# Changes to a nanobody against an Rv2179c-like exoribonuclease domain protein

The starting design was a 124-residue nanobody (VHH) modelled against a strand and a neighbouring helix of its target, a 3'-5' exoribonuclease Rv2179c-like domain-containing protein from Hyphomicrobiales.

Target sequence: MRDLMIDIETLGSRPGSVILSIGAVTFDAETGQLGDEFYSAIDPETAVSIGLTTDVATMMWWMKQSEDARRAAFCGERHLAPVLIEFAEFVRSADASRVWAKPPSFDLVLLEAAFRACILPVPWHFRTHRDCRTIFDLTNTKQPDVGTAHNALDDAKGQALGVIAAYSTLGGNLPPQEQPNDGTRRTFVIPDGQYAVLDEDGRATGEVRPLPTPQEPSGGAT

Starting design: QVQLVESGGGSVQAGGSLRLSCAASGSTISDYNLAWFRQAPGKGREGVAVINSETKYADAVKGRFTISQDNAKNTLYLQMNSLKPEDTAMYYCAARKSDRGYIGGLNEKFYDYWGQGTQVTVSS

Here is the predicted structure of the unmutated complex.
Amino acid sequence: MRDLMIDIETLGSRPGSVILSIGAVTFDAETGQLGDEFYSAIDPETAVSIGLTTDVATMMWWMKQSEDARRAAFCGERHLAPVLIEFAEFVRSADASRVWAKPPSFDLVLLEAAFRACILPVPWHFRTHRDCRTIFDLTNTKQPDVGTAHNALDDAKGQALGVIAAYSTLGGNLPPQEQPNDGTRRTFVIPDGQYAVLDEDGRATGEVRPLPTPQEPSGGAT
Amino acid sequence: QVQLVESGGGSVQAGGSLRLSCAASGSTISDYNLAWFRQAPGKGREGVAVINSETKYADAVKGRFTISQDNAKNTLYLQMNSLKPEDTAMYYCAARKSDRGYIGGLNEKFYDYWGQGTQVTVSS
């Protein structure tokens, strides 16, 4: 599976916040397959004991959620560190080239802070980050509801299905890509890491939306 | 520590059926996430079926194979119908303790405990 979706539930919105649960699913955005799943809840008291924090706005938000959502979020009995070790093993075994969240500036950044607090290496490279909100907005995609709202695994599955739907929409609107170029530079990123590079004349032909200036895709920089 | 022993393998003609069993001892299988894997000669080991909160099947066996468990007998099953020569492999039972969080998948790296396997041979 090329893709990994991650969702978390927390007691705060900032790096260093308590993580209540981690849900993840492997998938392939292009084939539409869902794969392997991870879920673990965490005892919030064990996270606070190592210096993670809570905030009042997030606690008040939880008070407004359904009883089922609150029961699932606050039932964790496991220490944070063992859960992060298992999660890192899952991420490494998935070996995904794209790590998705909605958005990565929340889920992935808060997880990175939790890994640091436990003195554990982060199991992904920051260049793998992919943002569901951006692709959903671009494709006018509404993700499906899956299971219980605010359950980390169910939400991750809904987000992965949303990305699959967004890729299907883009498949009809992407530039033709029968063959990746042999390294001759083009103007845009090709999914397999090769480009159709524009020649030195910078010409794009046959496209409704030509690229007047080829730019090395800064997708690696984003 | 759970110990897993597969049985029910054998030779069968294409289109036939077999039922594999995986007897567990030393622990209760209800404490585990359970799966079947297979390995054809000269190939890597691949996931066949997973049973946990939801069942999953490899595409190649979907609709033909059924995973189930009997907690009273401490036994995992794989019902294999409409067998094809491509199903010829060594079949393994695998387990991961469920108290380490939920993992639902066909990736062999997720499973800690393995049986010795049972051979299934499907002839044309």

Nothing was measured in a lab: all structures and effects came from computational prediction. Numbering is sequential along each chain, with no antibody scheme, and residues belong to the binder unless marked as the target's.

CDR3 supplied most of the interface. The backbones of Y102 and G104 paired with target strand residues Y39 and E37, while I103 and F110 rested against target F90 on the helix. R96 and R100 formed salt bridges to that helix's glutamates, and CDR2 added polar contacts through E54, K56 and D59. Each mutant was made from and compared with the template, the best design up to that point.

## G101R, G104D and F110L

Together, G101R, G104D and F110L were predicted to impair binding severely, and the mutant could not be placed reliably. G101 had grazed the target, G104 had paired with target E37, and F110 had rested against target D36, F90 and S93. An aspartate beside target E37 may have been repelled, but no change was isolated.

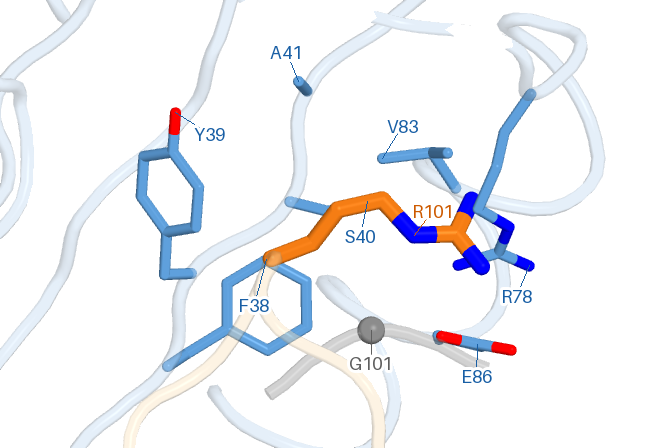
G101R laid onto the template's pose, with the old residue gray, the new one orange and target residues, including Y39, S40, R78 and E86, blue. Dashes in these pictures mark polar contacts in a single prediction; only those that persist from model to model count as bonds in the text.

## G104W and F110S

The mutant carrying G104W and F110S was predicted to impair binding greatly. Its position was uncertain, leaving the fate of the backbone bond between residue 104 and target E37 unknown. Serine could hardly replace the F110 ring against target F90, although the bulky tryptophan may also have contributed.

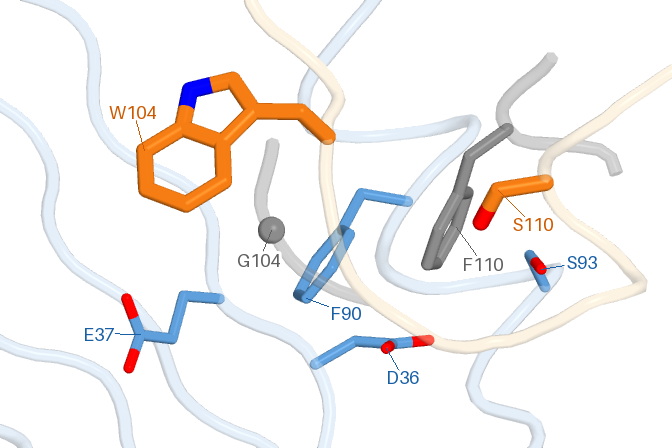
G104W and F110S with target D36, E37, F90 and S93.

## D59N and Y102M

Combining D59N with Y102M was predicted to impair binding sharply, and no dependable complex emerged. D59 had hydrogen-bonded to target Q33. Y102 had hydrogen-bonded to target E37 and lain against target Y39 and L153, so losing its ring and hydroxyl was a plausible cause.

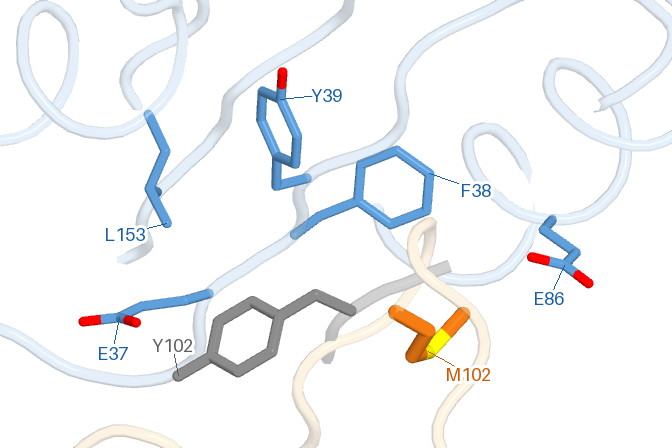
Y102M with target E37, F38, Y39, E86 and L153.

## E54Y and L106H

E54Y and L106H were predicted to impair binding heavily. Tyrosine removed the charge behind the E54 salt bridge to target K157. L106 had bonded to target D36 through its backbone, which histidine could in principle do too. Without a trustworthy pose, the cause remained unclear.

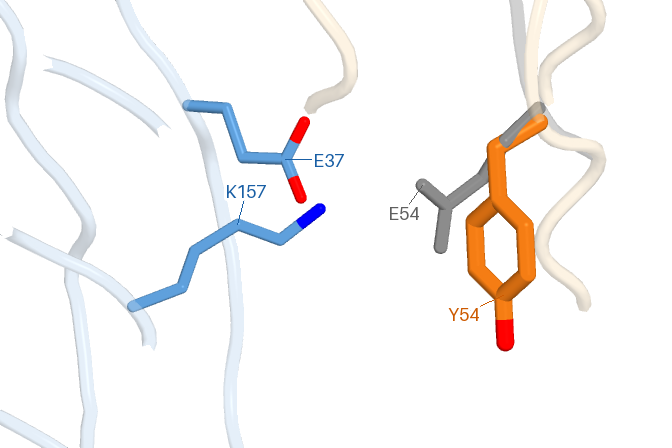
E54Y laid onto the template's pose, with target E37 and K157.

## K56L, D99Q and I103W

As a set, K56L, D99Q and I103W were predicted to impair binding strongly, leaving the nanobody's placement unresolved. Leucine could not keep the K56 salt bridge to target E37, and tryptophan may have been too large where I103 met target F38 and F90. D99 had only brushed target R78.

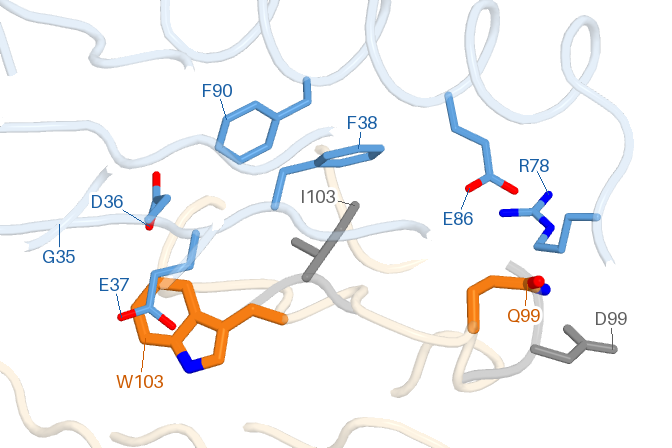
I103W and D99Q laid onto the template's pose, with target residues including F38, R78 and F90.

## D99E, R100Y and Y102T

D99E, R100Y and Y102T were predicted to impair binding by a wide margin. The new contacts could not be read with confidence. D99E was a conservative change at the rim, but R100Y removed a charge paired with target E86 and E89, and Y102T removed the ring lying against target Y39 and L153.

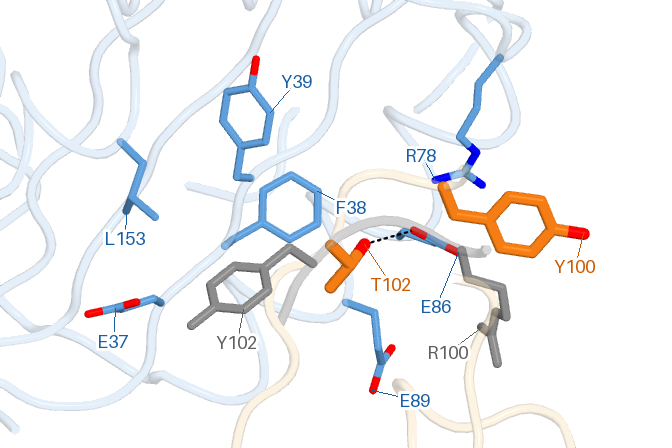
Y102T and R100Y with target residues including Y39, E86, E89 and L153.

## G104R

On its own, G104R was predicted to improve binding. The arginine kept the backbone hydrogen bond to target E37 and added side-chain packing and a salt bridge there, while G101 gained a backbone bond to target E86. These gains apparently outweighed the arginine's closeness to the positive target K157 and the loss of the E54 and K56 salt bridges. This mutant replaced the starting design as the template.

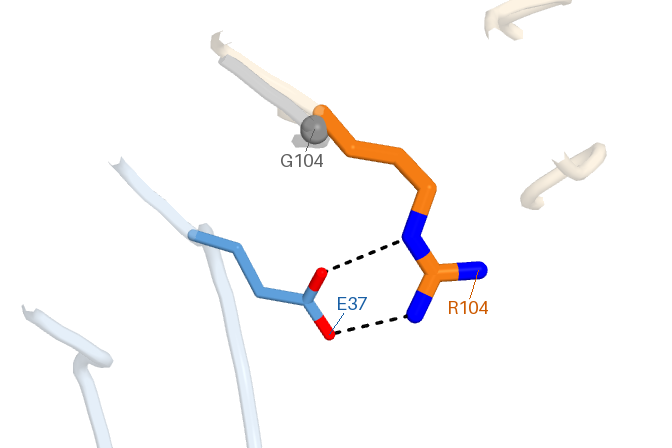
G104R beside target E37.

## R100I, I103P and F110L

The changes R100I, I103P and F110L were predicted to impair binding severely, and gave no credible pose. They removed the charge facing target E86 and E89 and altered the side chains covering target F90. Proline may also have distorted the backbone that paired with the target strand.

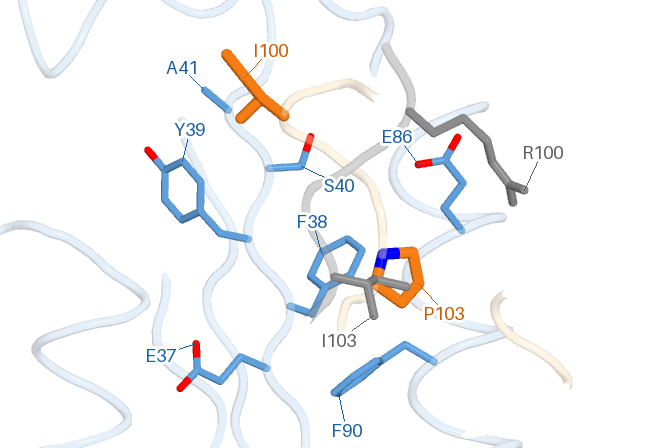
R100I and I103P laid onto the template's pose, with target residues including F38, E86 and F90.

## Y102R

The single change Y102R was predicted to impair binding. Arginine kept the backbone pairing with target Y39, lay against target Y39 and S40, and formed a salt bridge to target E86. However, the tyrosine's contacts with target E37 and L153 disappeared, as did the R100 salt bridges and the D59 bond to target Q33. The new charge pair seemed a poor trade for these.

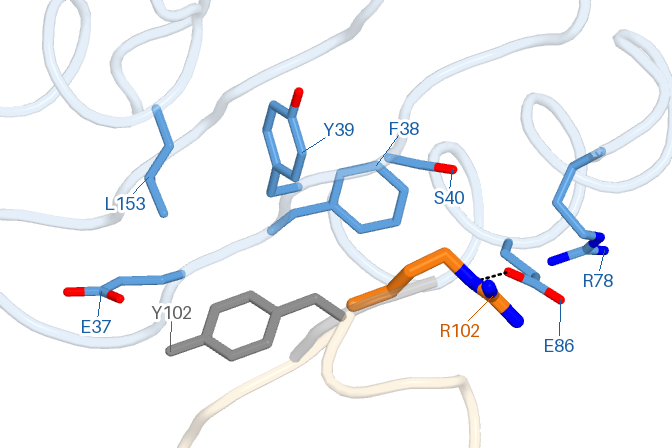
Y102R with target residues including E37, Y39, E86 and L153.

## G101Y and N107Q

Paired with N107Q, G101Y was predicted to impair binding greatly, and the complex could not be modelled reliably. The G101 backbone had bonded to target E86, and N107 to the backbone of target S93. A ring may have crowded the glycine's site, or the longer glutamine may have misplaced its amide.

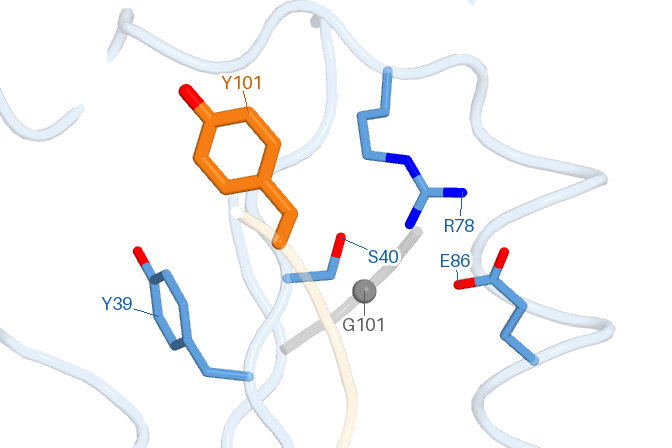
G101Y laid onto the template's pose, with target Y39, S40, R78 and E86.

## I103Y

I103Y was predicted to improve binding, and it joined G104R in the template. Isoleucine had touched target F38 and F90, whereas tyrosine kept only the latter. Ring-to-ring packing may have suited this patch, but the contacts did not clearly explain the gain. R100 regained a backbone bond to target R78 while losing its salt bridge to target E89, and K56 and D59 lost hydrogen bonds.

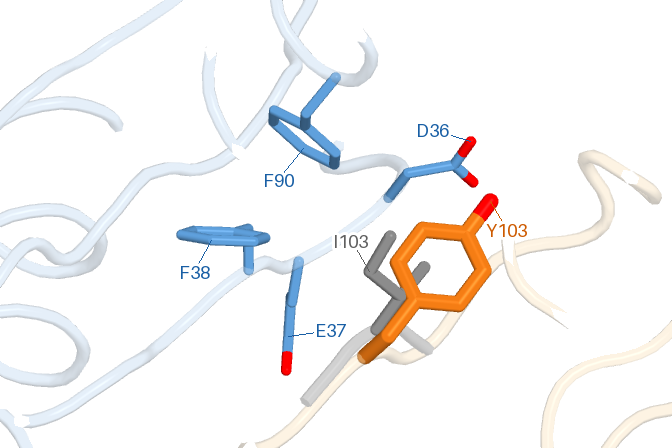
I103Y with target D36, E37, F38 and F90.

## R96E and Y102W

Introducing R96E and Y102W was predicted to impair binding drastically, with no convincing placement on the target. R96E reversed a charge that had paired with target E86, probably turning attraction into repulsion. Tryptophan also lacked the tyrosine's hydroxyl and needed more room near target E37 and L153. Either change could have been responsible.

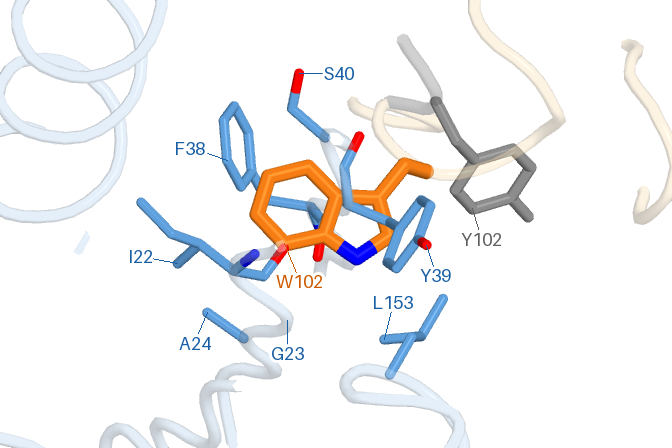
Y102W laid onto the template's pose, with target residues including F38, Y39, S40 and L153.

## G101T

G101T alone was predicted to impair binding. Glycine had only skimmed target Y39, whereas threonine pressed against target F38, S40 and E86 and hydrogen-bonded to that glutamate. K56 and Y103 also gained hydrogen bonds, but R100 lost its backbone bond to target R78. Fitting in a side chain may have shifted the loop at a cost that the added contacts did not repay.

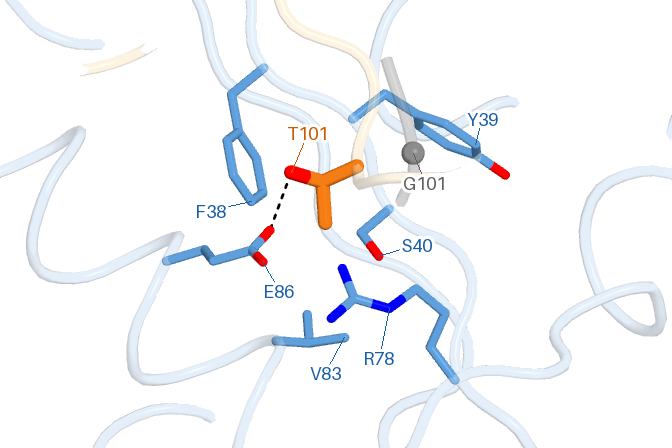
G101T with target residues including F38, S40, R78 and E86.

## K97R, R100A and R104F

In combination, K97R, R100A and R104F were predicted to improve binding, and all were carried forward. Residue 97 had no lasting target contact before or after. A100 kept the backbone bond to target R78, shedding both a salt bridge to target E86 and a like-charge approach to target R78. F104 lost the salt bridge to target E37 but kept the packing and backbone pairing, and K56 regained its bond to target G35. This suggested that covering target E37 mattered more than matching its charge, though no single change could be credited.

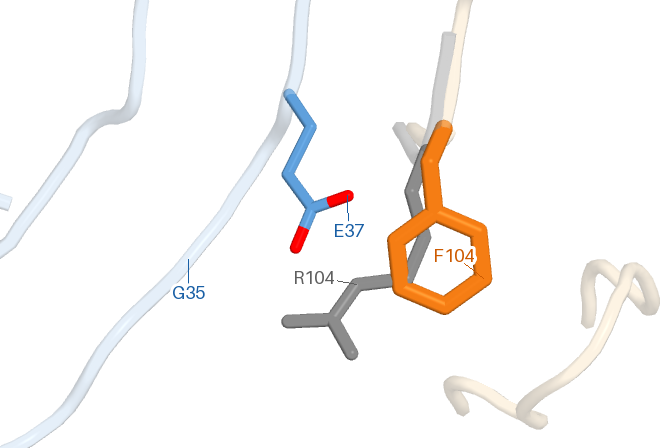
R104F with target G35 and E37, the old binder laid onto the new pose.

## Y102N

By itself, Y102N was predicted to impair binding severely. Asparagine preserved the backbone pairing with target Y39 but lost the hydrogen bond to target E37 and the packing against target E37, Y39 and L153. This was the clearest sign that the tyrosine side chain itself mattered.

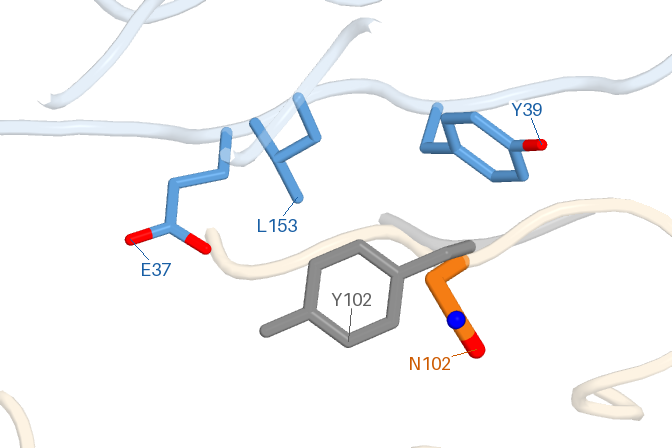
Y102N with target E37, Y39 and L153.

## S53R and E54S

The CDR2 changes S53R and E54S were predicted to improve binding and were kept. Neither position touched the target consistently, before or after, so direct contacts did not explain the result. A more positive loop may have suited the acidic surface around target D36 and E37.

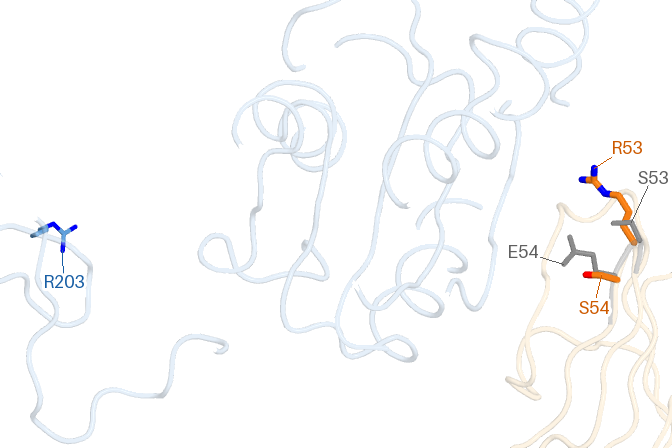
S53R and E54S with target R203.

## The final design: S53R, E54S, K97R, R100A, I103Y and G104F

The last mutant was the best overall. Its accumulated changes were predicted to improve binding greatly over the start, and its interface was modelled with confidence.

Final design: QVQLVESGGGSVQAGGSLRLSCAASGSTISDYNLAWFRQAPGKGREGVAVINRSTKYADAVKGRFTISQDNAKNTLYLQMNSLKPEDTAMYYCAARRSDAGYYFGLNEKFYDYWGQGTQVTVSS

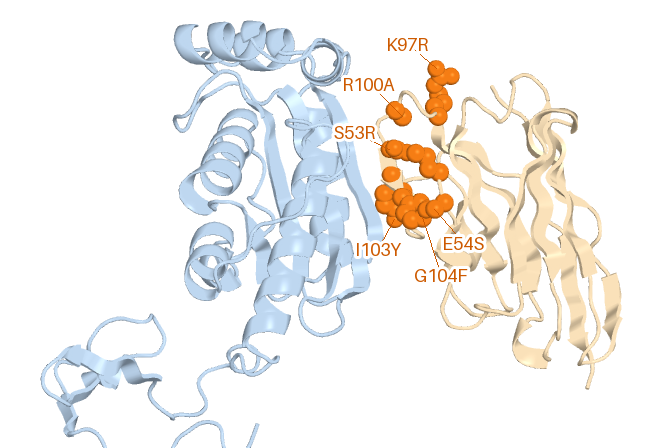
The whole final complex, with the target pale blue, the binder pale orange and side chains that differ from the start as orange spheres.

## What this target wants from a binder

The predictions favored a CDR3 whose backbone paired with target Y39 and E37 through positions 102 and 104, with aromatic side chains along that stretch. Position 102 called for tyrosine, which combined a hydrogen bond to target E37 with packing against target Y39 and L153. At 103, tyrosine was preferred to isoleucine against target F90. Position 104 benefited from a side chain lying over target E37: arginine beat glycine, and phenylalanine served in the best design. Position 101 did best as glycine.

Around this core, the favored design kept F110 against target F38 and F90, and paired K56, R96 and K109 with target D36, E86 and E89 respectively, though none of these was tested alone. Position 100 could do without its charge, and a more positive CDR2 was favored.

The predictions argued most directly against replacing Y102 or adding a side chain at 101, even when new contacts appeared. Acids at 96 or 104, proline or tryptophan at 103, and smaller residues at 110 also looked worth avoiding, but that evidence came only from combined changes.